The target is the toxin MazF from Yersiniaceae.

Target sequence: MIEYVPDAGDVVWLRTANGHQVVLVISAQAYNRRVGRMLCCPVTVDLKGYPFEVPLGGDPASAALADQLTSLDWRPRDAQLRGRAEPPALNAVRKLAHVLIG

Starting nanobody, numbered sequentially along the chain: QVQLQESGGGLVQAGGSLRLSCAVSGSTFNIRAYDWYRQAPGKQRELVASLGRTGTTYYADSVKGRFTITRDNAKNTVYLQMNSLKPEDTAVYYCHAVAADPRSLVLSLNYWGQGTQVTVSS

This is the structural model for those sequences.
Amino acid sequence: MIEYVPDAGDVVWLRTANGHQVVLVISAQAYNRRVGRMLCCPVTVDLKGYPFEVPLGGDPASAALADQLTSLDWRPRDAQLRGRAEPPALNAVRKLAHVLIG
Amino acid sequence: QVQLQESGGGLVQAGGSLRLSCAVSGSTFNIRAYDWYRQAPGKQRELVASLGRTGTTYYADSVKGRFTITRDNAKNTVYLQMNSLKPEDTAVYYCHAVAADPRSLVLSLNYWGQGTQVTVSS
């Protein structure tokens, strides 16, 4: 039996205290598996034209919030694969995050 | 479509127990989690317990150790076992299911039961 392990580019559904949220996974699968955490940013349909919104598509349109990078324990949050970002979108999130971090 | 029907609510003395049932019907293949919410008079509805697709559970701090969410797949029924009930547990309890919306990366389909009243007297 093989456990799902989040990988970079995965759009993942997570349980929160107030329900559920969706995130884009940034960190590599090997790190996520070994450490039990993942670097990710939220995905939203509440689009405001904010410069760090990276479009992911869908109906309604969705975007990753590249400036809200965080680290989460994904196993206790019942991580479930929802979809995958196209490579250009993942790359755009990485570039924006890099600009902010240096 | 998913339909949810709660039962098992009622009046119980403080310290007592109740088991709520939620009969699930319809197409369940996209369901990601089953939840119990509650709403006390004059308050906002709050998440009480969640049972995820992989079997992972969540409980609000106010009920942890006293409430247990389970599912019987053969009966298509979700349960909330409530022990050591307190007057502050008095509320309408709602069964909820969240499913993937196949068109959206973010949005979910939400299914609610009608609610069942739980009243805990001193």
């Amino acid at each position: 039996m093989i456990e799902y392990v989040p990988d970079a580019g995965d759009v993942v559904w997570l349980r929160t205290a107030n329900g559920h949220q969706v995130v884009l996974v940034i960190s590599a699968q090997a790190y996520n598996r070994r450490v039990g955490r993942m670097l990710c940013c939220p995905v939203t349909v509440d689009l405001k034209g904010y410069p760090f919104e990276v479009p992911l598509g869908g109906d309604p349109a969705s975007a990753a919030l590249a400036d809200q990078l965080t680290s989460l324990d994904w196993r206790p949050r019942d991580a479930q694969l929802r979809g995958r970002a196209e490579p250009p979108a993942l790359n755009a999130v990485r570039k924006l995050a890099h600009v902010l971090i240096g | 479509q998913v339909q949810l029907q709660e039962s098992g609510g009622g009046l119980v003395q403080a310290g007592g127990s109740l088991r709520l049932s939620c009969a699930v019907s319809g197409s369940t293949f996209n369901i990601r989690a089953y939840d119990w919410y509650r709403q006390a008079p004059g308050k906002q509805r709050e998440l009480v317990a969640s049972l995820g697709r992989t079997g992972t559970t969540y409980y609000a701090d106010s009920v942890k150790g006293r409430f247990t969410i389970t599912r019987d797949n053969a009966k298509n029924t979700v349960y909330l076992q409530m022990n050591s009930l307190k007057p502050e547990d008095t509320a309408v309890y709602y069964c909820h299911a969240v499913a993937a919306d196949p068109r959206s990366l973010v949005l979910s389909l939400n299914y609610w039961g009608q609610g069942t009243q739980v009243t805990v007297s001193s």

All structures and binding outcomes here come from computed predictions, and none has been measured.

The first variant is T56V, in the binder's CDR2. Thr56 rests against the target's Pro76 and Asp78 and makes a backbone hydrogen bond to its Arg15. The model suggests that T56V raises affinity for the target, and the replacement is kept. Val56 still contacts Pro76 and Asp78, although the bond to Arg15 disappears, as does one between binder Arg53 and target Asp78. Exchanging a hydroxyl for a methyl group probably suits the nonpolar proline ring.

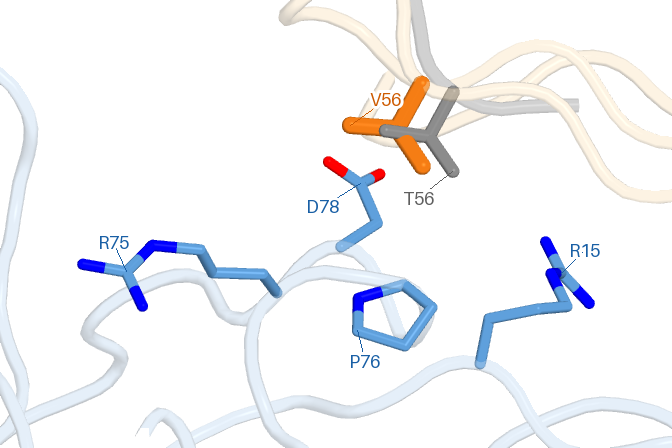
T56V near target Arg15, Pro76 and Asp78, with the old side chain gray, the new one orange and target residues blue. Dashes in these pictures mark polar contacts in a single prediction; only those that persist from model to model count as bonds in the text.

D101N removes a negative charge from CDR3, where Asp101 only grazes the target's Arg82. Predicted binding is essentially unaffected, so Asp101 stays. Asn101 makes a backbone hydrogen bond to Arg82, as the aspartate does in the starting model. The charge at this position seems to matter little.

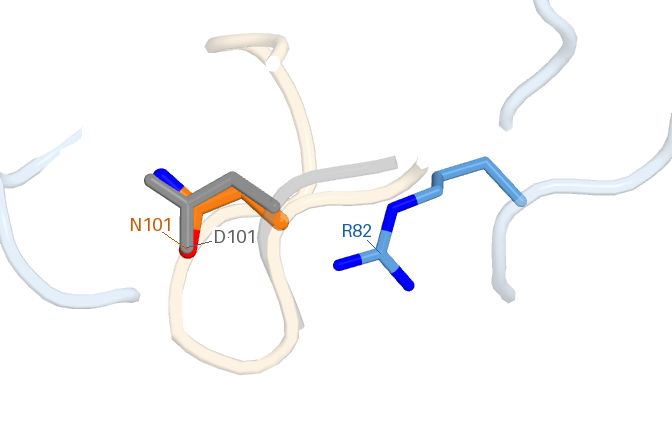
D101N beside target Arg82.

L105K changes a CDR3 leucine that lies against the target's Leu56. When modeled, it appears to impair binding severely, and it is discarded. The variant has no reliable docked position. A likely reason is that lysine brings a charge into a hydrophobic contact, close to the target's positive Arg82.

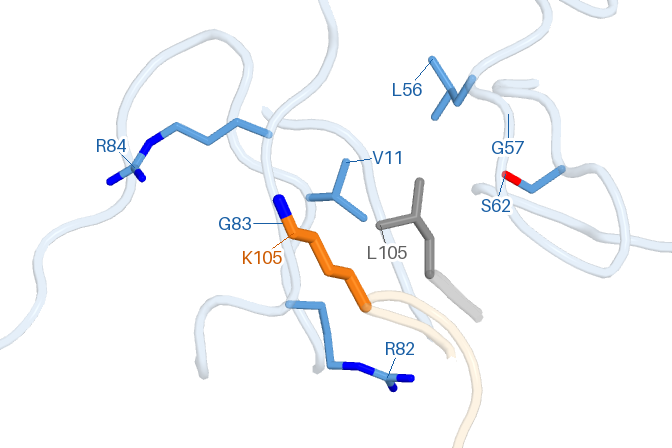
L105K overlaid on the earlier pose, near target Val11, Leu56 and Arg82.

R32P+S104P+V106P introduces prolines into CDR1 and CDR3. Arg32 touches the target's Trp13 and Gln80, hydrogen-bonds to Gln80 and the Leu81 backbone, and sits near the like charge of Arg82. Ser104 makes a backbone hydrogen bond to Arg82, while Val106 covers the target's Val43, Thr44 and Val45. Modeling suggests that the binder loses much of its affinity, and the set is rejected. No dependable complex emerges. Proline restricts the backbone and lacks an amide hydrogen, so any of these replacements could disturb its loop.

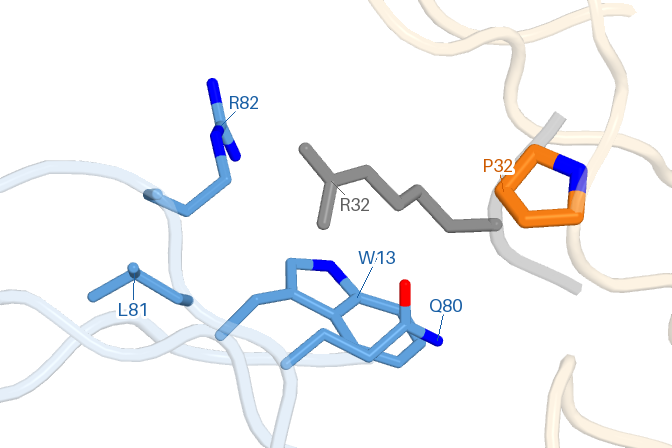
R32P overlaid on the earlier pose, near target Trp13, Gln80, Leu81 and Arg82.

R53T shortens a CDR2 residue that hydrogen-bonds to the target's Gln80. The predicted effect on binding is neutral, and Arg53 is retained. Thr53 hardly reaches Gln80, but the binder's neighboring Thr54 now leans on it, which may make up for the lost bond.

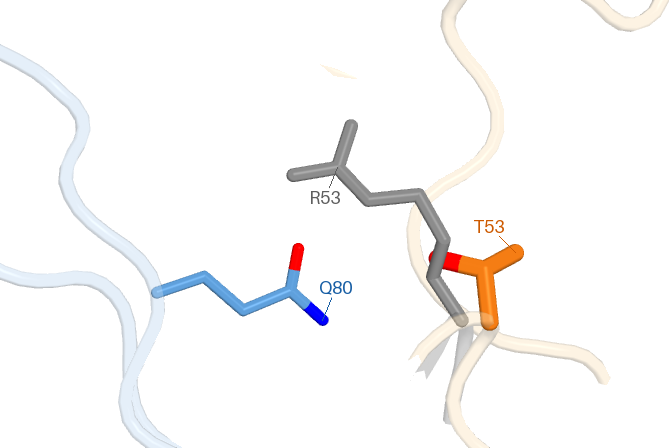
R53T beside target Gln80.

G52N adds a side chain in CDR2, where Gly52 just brushes the target's Asp78. With G52N in place, modeled binding is much weaker than for the best design so far, so glycine stays. The model cannot place this variant with confidence. There may be no room for a side chain, or the loop may need a backbone shape that favors glycine.

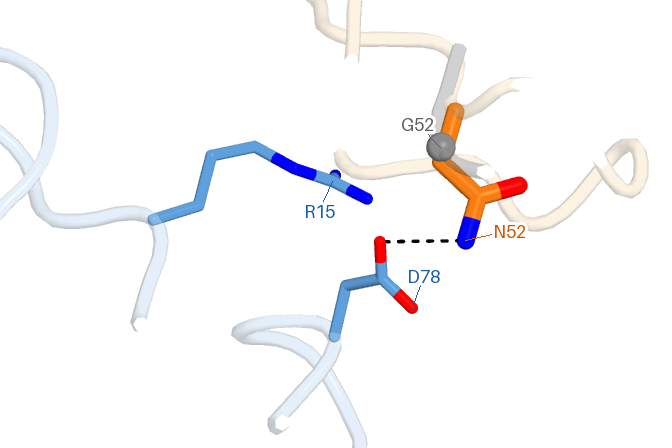
G52N near target Arg15 and Asp78.

S108R lengthens a CDR3 residue that is in only faint contact with the target's Trp13, His20 and Arg82. The model suggests that affinity falls, and the replacement is dropped. Arg108 lies against His20 and hydrogen-bonds to its backbone, while binder Arg53 and Thr54 gain contacts with target Gln80 and Asp78, respectively. These gains do not explain the result, but an extra positive charge near Arg82 might.

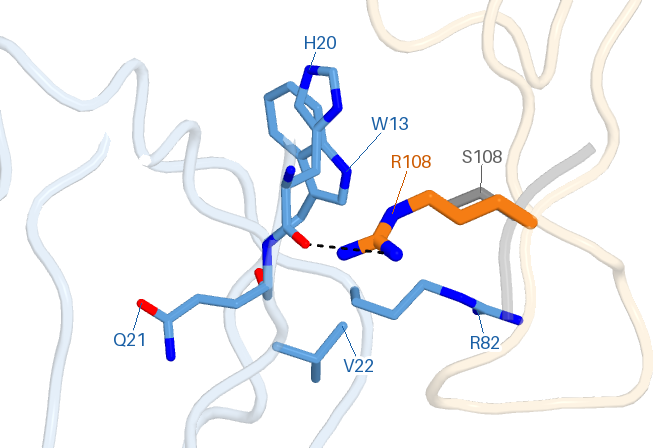
S108R among target Trp13, His20, Val22 and Arg82.

D35Y+R103K+S104L alters CDR1 and CDR3 together. Asp35 has no consistent target partner at this stage. Arg103 holds the target's Asp59 through a salt bridge and a hydrogen bond between backbones, and Ser104 makes its backbone bond to Arg82. Predicted binding suffers greatly, and none of the replacements is kept. The binder finds no convincing position on the target. Lysine might reach Asp59 less well, or either bulky newcomer might crowd its surroundings, but the causes cannot be separated.

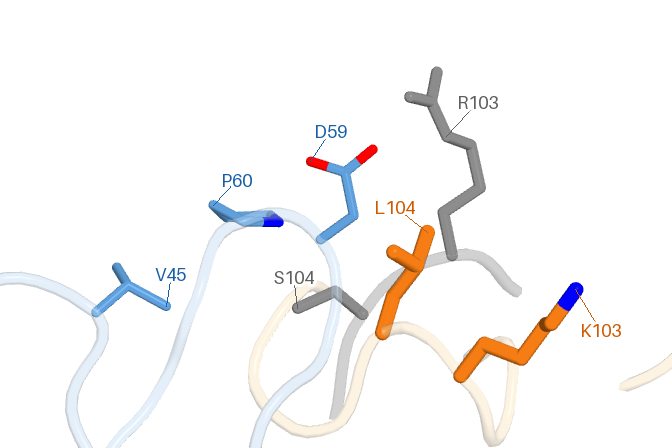
S104L and R103K near target Val45, Asp59 and Pro60.

A100E places an acid in CDR3, where Ala100 touches the target's Arg82. In the model it enhances binding greatly, and it joins T56V in the best design so far. Glu100 keeps the contact and adds a salt bridge to Arg82, which also gains a backbone hydrogen bond from binder Pro102 and a contact from Leu105. Glutamate probably supplies both the reach and the charge to complement this arginine.

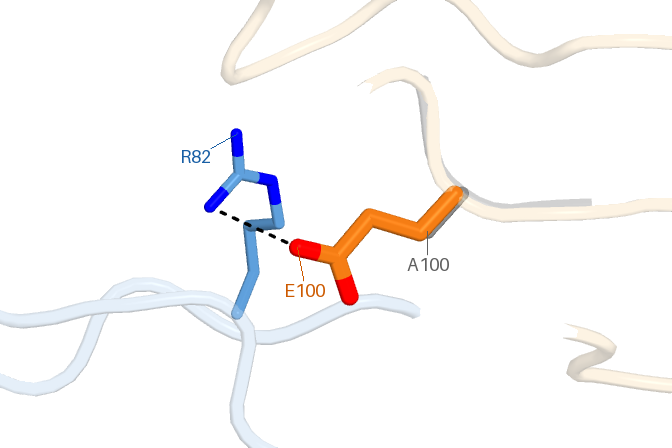
A100E beside target Arg82.

Y58N removes an aromatic ring at the end of CDR2, where Tyr58 lies against the target's Arg15. Modeling suggests that the binder gains affinity, so Asn58 is carried forward. It makes only glancing contact with the target's Arg15 and Pro76. The contacts do not account for the gain, though a smaller residue may leave Arg15 more room.

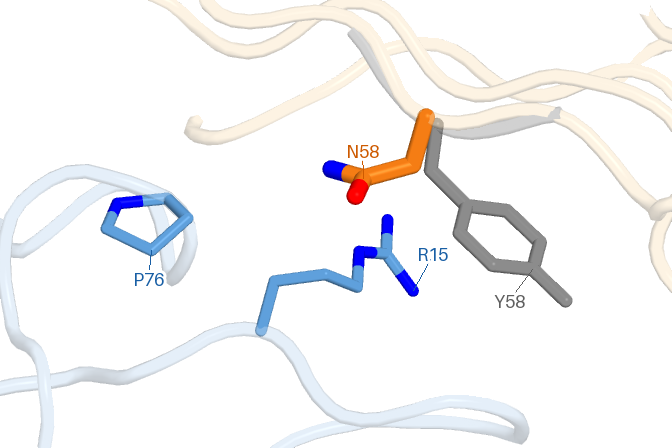
Y58N near target Arg15 and Pro76.

R32L+V98P+S108V changes CDR1 and both ends of CDR3. Arg32 contacts the target's Trp13 and Gln80, with a backbone hydrogen bond to Gln80, and remains close to Arg82. Val98 skims the target's Trp13 and Arg15, and Ser108 now hydrogen-bonds to its His20. The computed effect on binding is positive, and all three are adopted.

Leu32 keeps the Trp13 and Gln80 contacts without the like charge, Pro98 stays peripheral, and Val108 rests on His20. The binder's framework Leu47 settles against target Arg15 and Ala17, and Thr54 meets Gln80. Meanwhile Pro102 loses its bond to Arg82, and Leu105 its packing against Leu56 and Arg82. Less repulsion and more nonpolar contact are plausible explanations, but no single replacement can be credited.

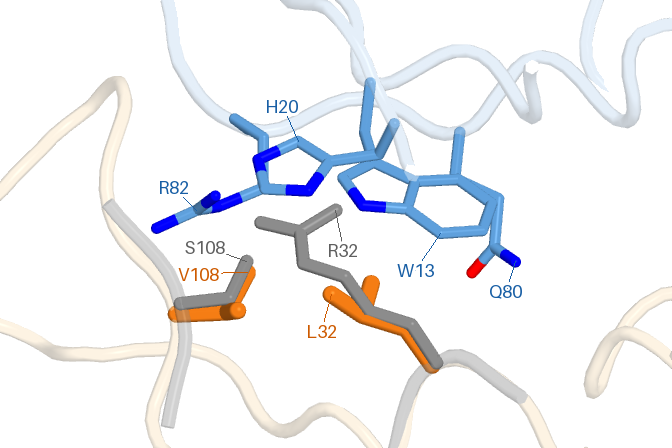
R32L and S108V among target Trp13, His20, Gln80 and Arg82.

V56N returns to the CDR2 valine that lies on the target's Pro76 and Asp78. With V56N in place, predicted binding is weaker than for the best design so far, and Val56 stays. Asn56 still touches Asp78 and hydrogen-bonds to the backbone of target Arg75, but leaves Pro76. Binder Leu47 also loses contact with Ala17, and Val106 its backbone bond to His20. Since valine outperforms both threonine and asparagine, this site seems to prefer nonpolar packing to a hydrogen bond.

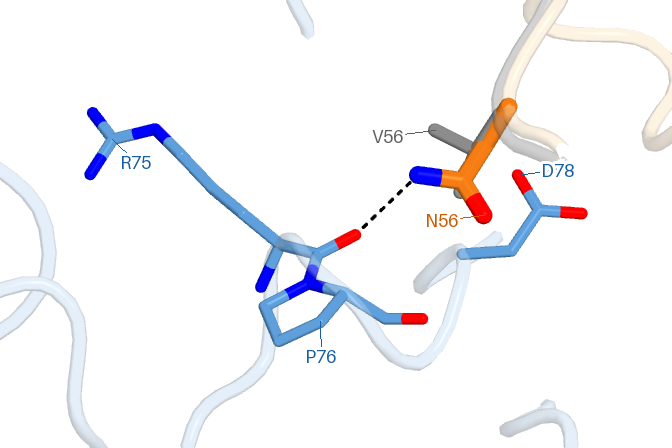
V56N near target Arg75, Pro76 and Asp78.

D101P replaces the CDR3 aspartate, which at this point makes a backbone hydrogen bond to the target's Arg82. The model suggests that affinity drops sharply, and the variant is set aside. It yields no trustworthy bound structure. Asparagine is tolerated here, so lost charge is an unlikely cause. More probably, a proline directly before the binder's Pro102 distorts the loop.

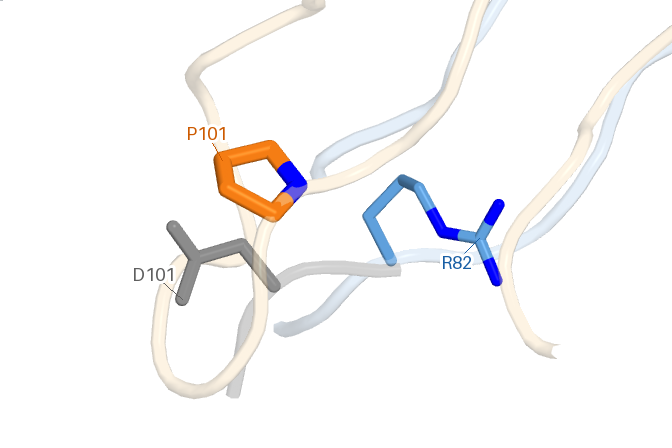
D101P beside target Arg82.

L32M exchanges one nonpolar CDR1 residue for another. Leu32 sits against the target's Trp13 and Gln80 and makes a backbone hydrogen bond to Gln80. Modeled binding suffers, so leucine remains. Met32 preserves these contacts and also reaches Arg82. Binder Arg53 takes over from Thr54 in packing against Gln80, and Leu107 loses its backbone bond to Arg82. The longer, more flexible side chain may unsettle the arrangement around that arginine.

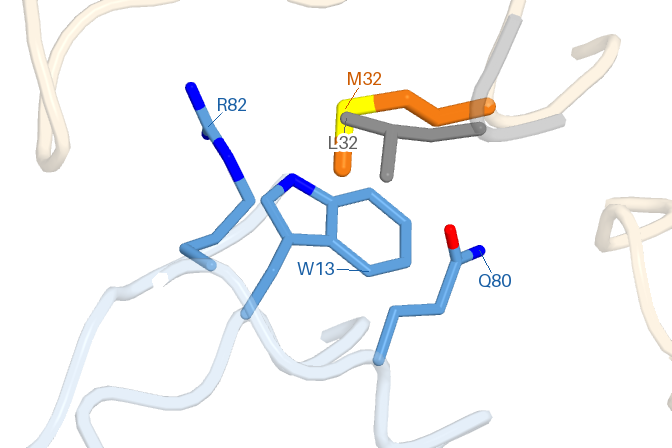
L32M among target Trp13, Gln80 and Arg82.

R103Y+S104P+V108P lies wholly within CDR3. Arg103 grips the target's Asp59 through packing, a salt bridge and a backbone hydrogen bond. Ser104 makes a backbone bond to target Arg82, and Val108 touches His20. When modeled, the combination appears to impair binding badly, and it is not kept. Its placement on the target is unreliable. Tyrosine cannot form the salt bridge and the prolines may reshape the loop, though their separate effects are unknown.

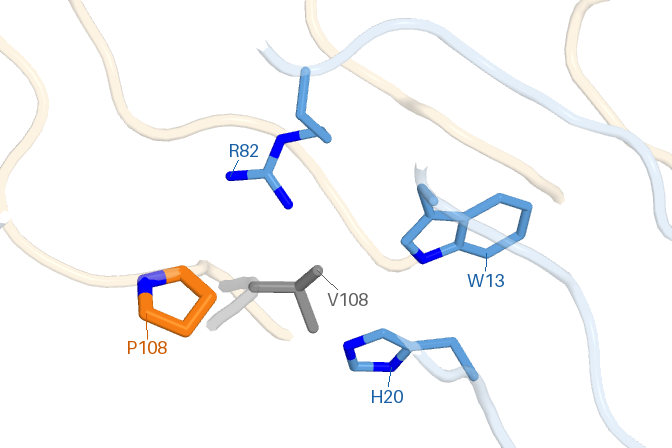
V108P overlaid on the earlier pose, near target Trp13, His20 and Arg82.

E100R reverses the charge of the CDR3 glutamate, which in the current model lies against the target's Arg82 without a steady salt bridge. Modeling suggests a large loss of affinity, and Glu100 stays. No credible complex is found, as might be expected when two positive side chains are brought together.

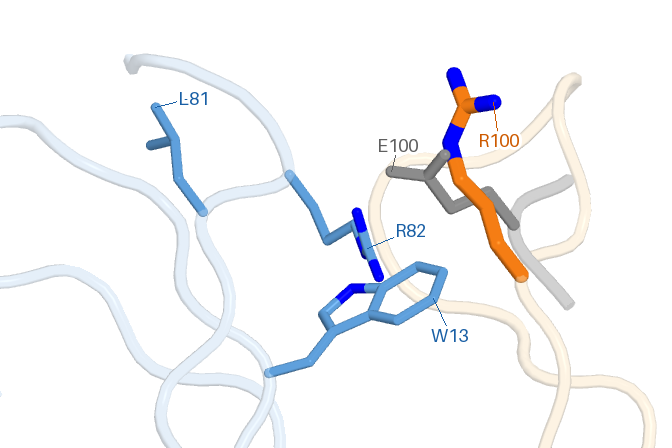
E100R near target Trp13, Leu81 and Arg82.

E100Q keeps the shape of the same glutamate, still resting on target Arg82, but removes its charge. The predicted effect on binding is negative, though less so than with arginine, and the replacement is rejected. Gln100 continues to contact Arg82. Binder Leu105 and Val106 gain contacts with target Leu56 and Thr44, respectively, while Leu47 leaves Ala17. Glutamate thus outperforms alanine, glutamine and arginine, which points to the negative charge as the useful feature.

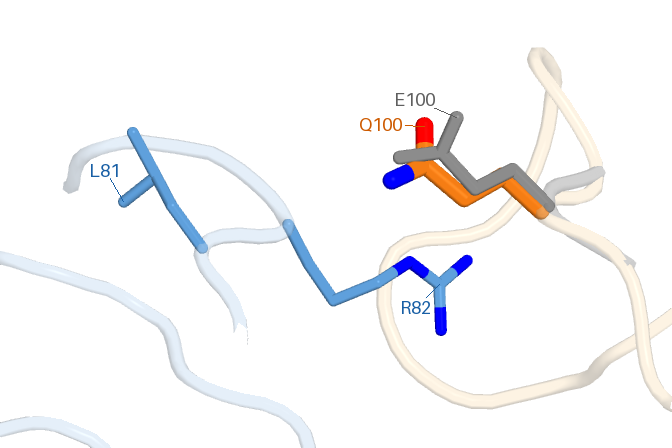
E100Q near target Leu81 and Arg82.

L32Y+D35R+S50N spans CDR1 and CDR2. Leu32 has its contacts with the target's Trp13 and Gln80. Asp35 now forms a salt bridge with the target's Arg15, and Ser50 both touches and hydrogen-bonds to that arginine. With these replacements in place, computed binding is far weaker than for the best design so far, and they are discarded. The model settles on no reliable arrangement. Arg35 would be expected to repel Arg15, but crowding by Tyr32 or Asn50 could also be responsible.

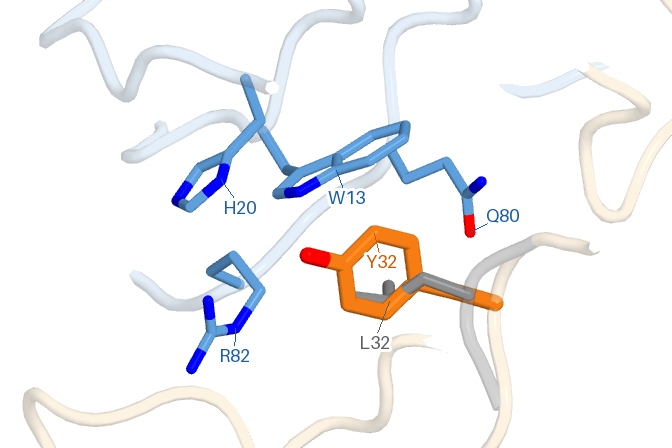
L32Y overlaid on the earlier pose, near target Trp13, His20, Gln80 and Arg82.

The best design overall carries R32L+T56V+Y58N+V98P+A100E+S108V. It is predicted to bind far better than the starting nanobody, with a confidently modeled interface.

Final sequence: QVQLQESGGGLVQAGGSLRLSCAVSGSTFNILAYDWYRQAPGKQRELVASLGRTGVTNYADSVKGRFTITRDNAKNTVYLQMNSLKPEDTAVYYCHAPAEDPRSLVLVLNYWGQGTQVTVSS

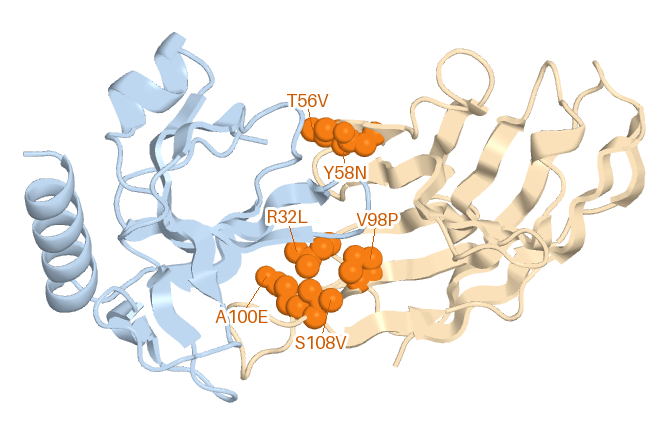
The final complex, with the target pale blue, the binder pale orange and the side chains that differ from the start as orange spheres.

The predictions favor a binder that complements the target's Arg82 and Arg15. Arg82 is best served by glutamate at binder position 100, together with backbone hydrogen bonds from Asp101, Ser104, Leu105 and Leu107. Arg15 meets binder Asp35, Leu47, Ser50 and Asn58, the last of which also bonds to the backbone of target Pro76 in the final model. Binder Arg103 pairs with target Asp59, although this arginine, like Asp35 and Ser50, is never tested alone.

Elsewhere the models favor modest nonpolar side chains: valine at 56 against target Pro76, leucine at 32 against Trp13 and Gln80, and leucine at 105 by Val11. Binder Val106 and Leu107 cover the patch around target Val45, and Val108, introduced as part of a group, rests on His20. Glycine is preferred to asparagine at 52, whereas position 53 accepts threonine and 101 accepts asparagine.

The predictions argue against positive charge at binder positions 100, 105 and 108, all near Arg82. They also disfavor proline at 101 and every tested combination that puts it at 104, 106 or 108, although Pro98 is accommodated. Extra contacts alone are a poor guide, since Met32 and Arg108 both add some and both lower predicted affinity.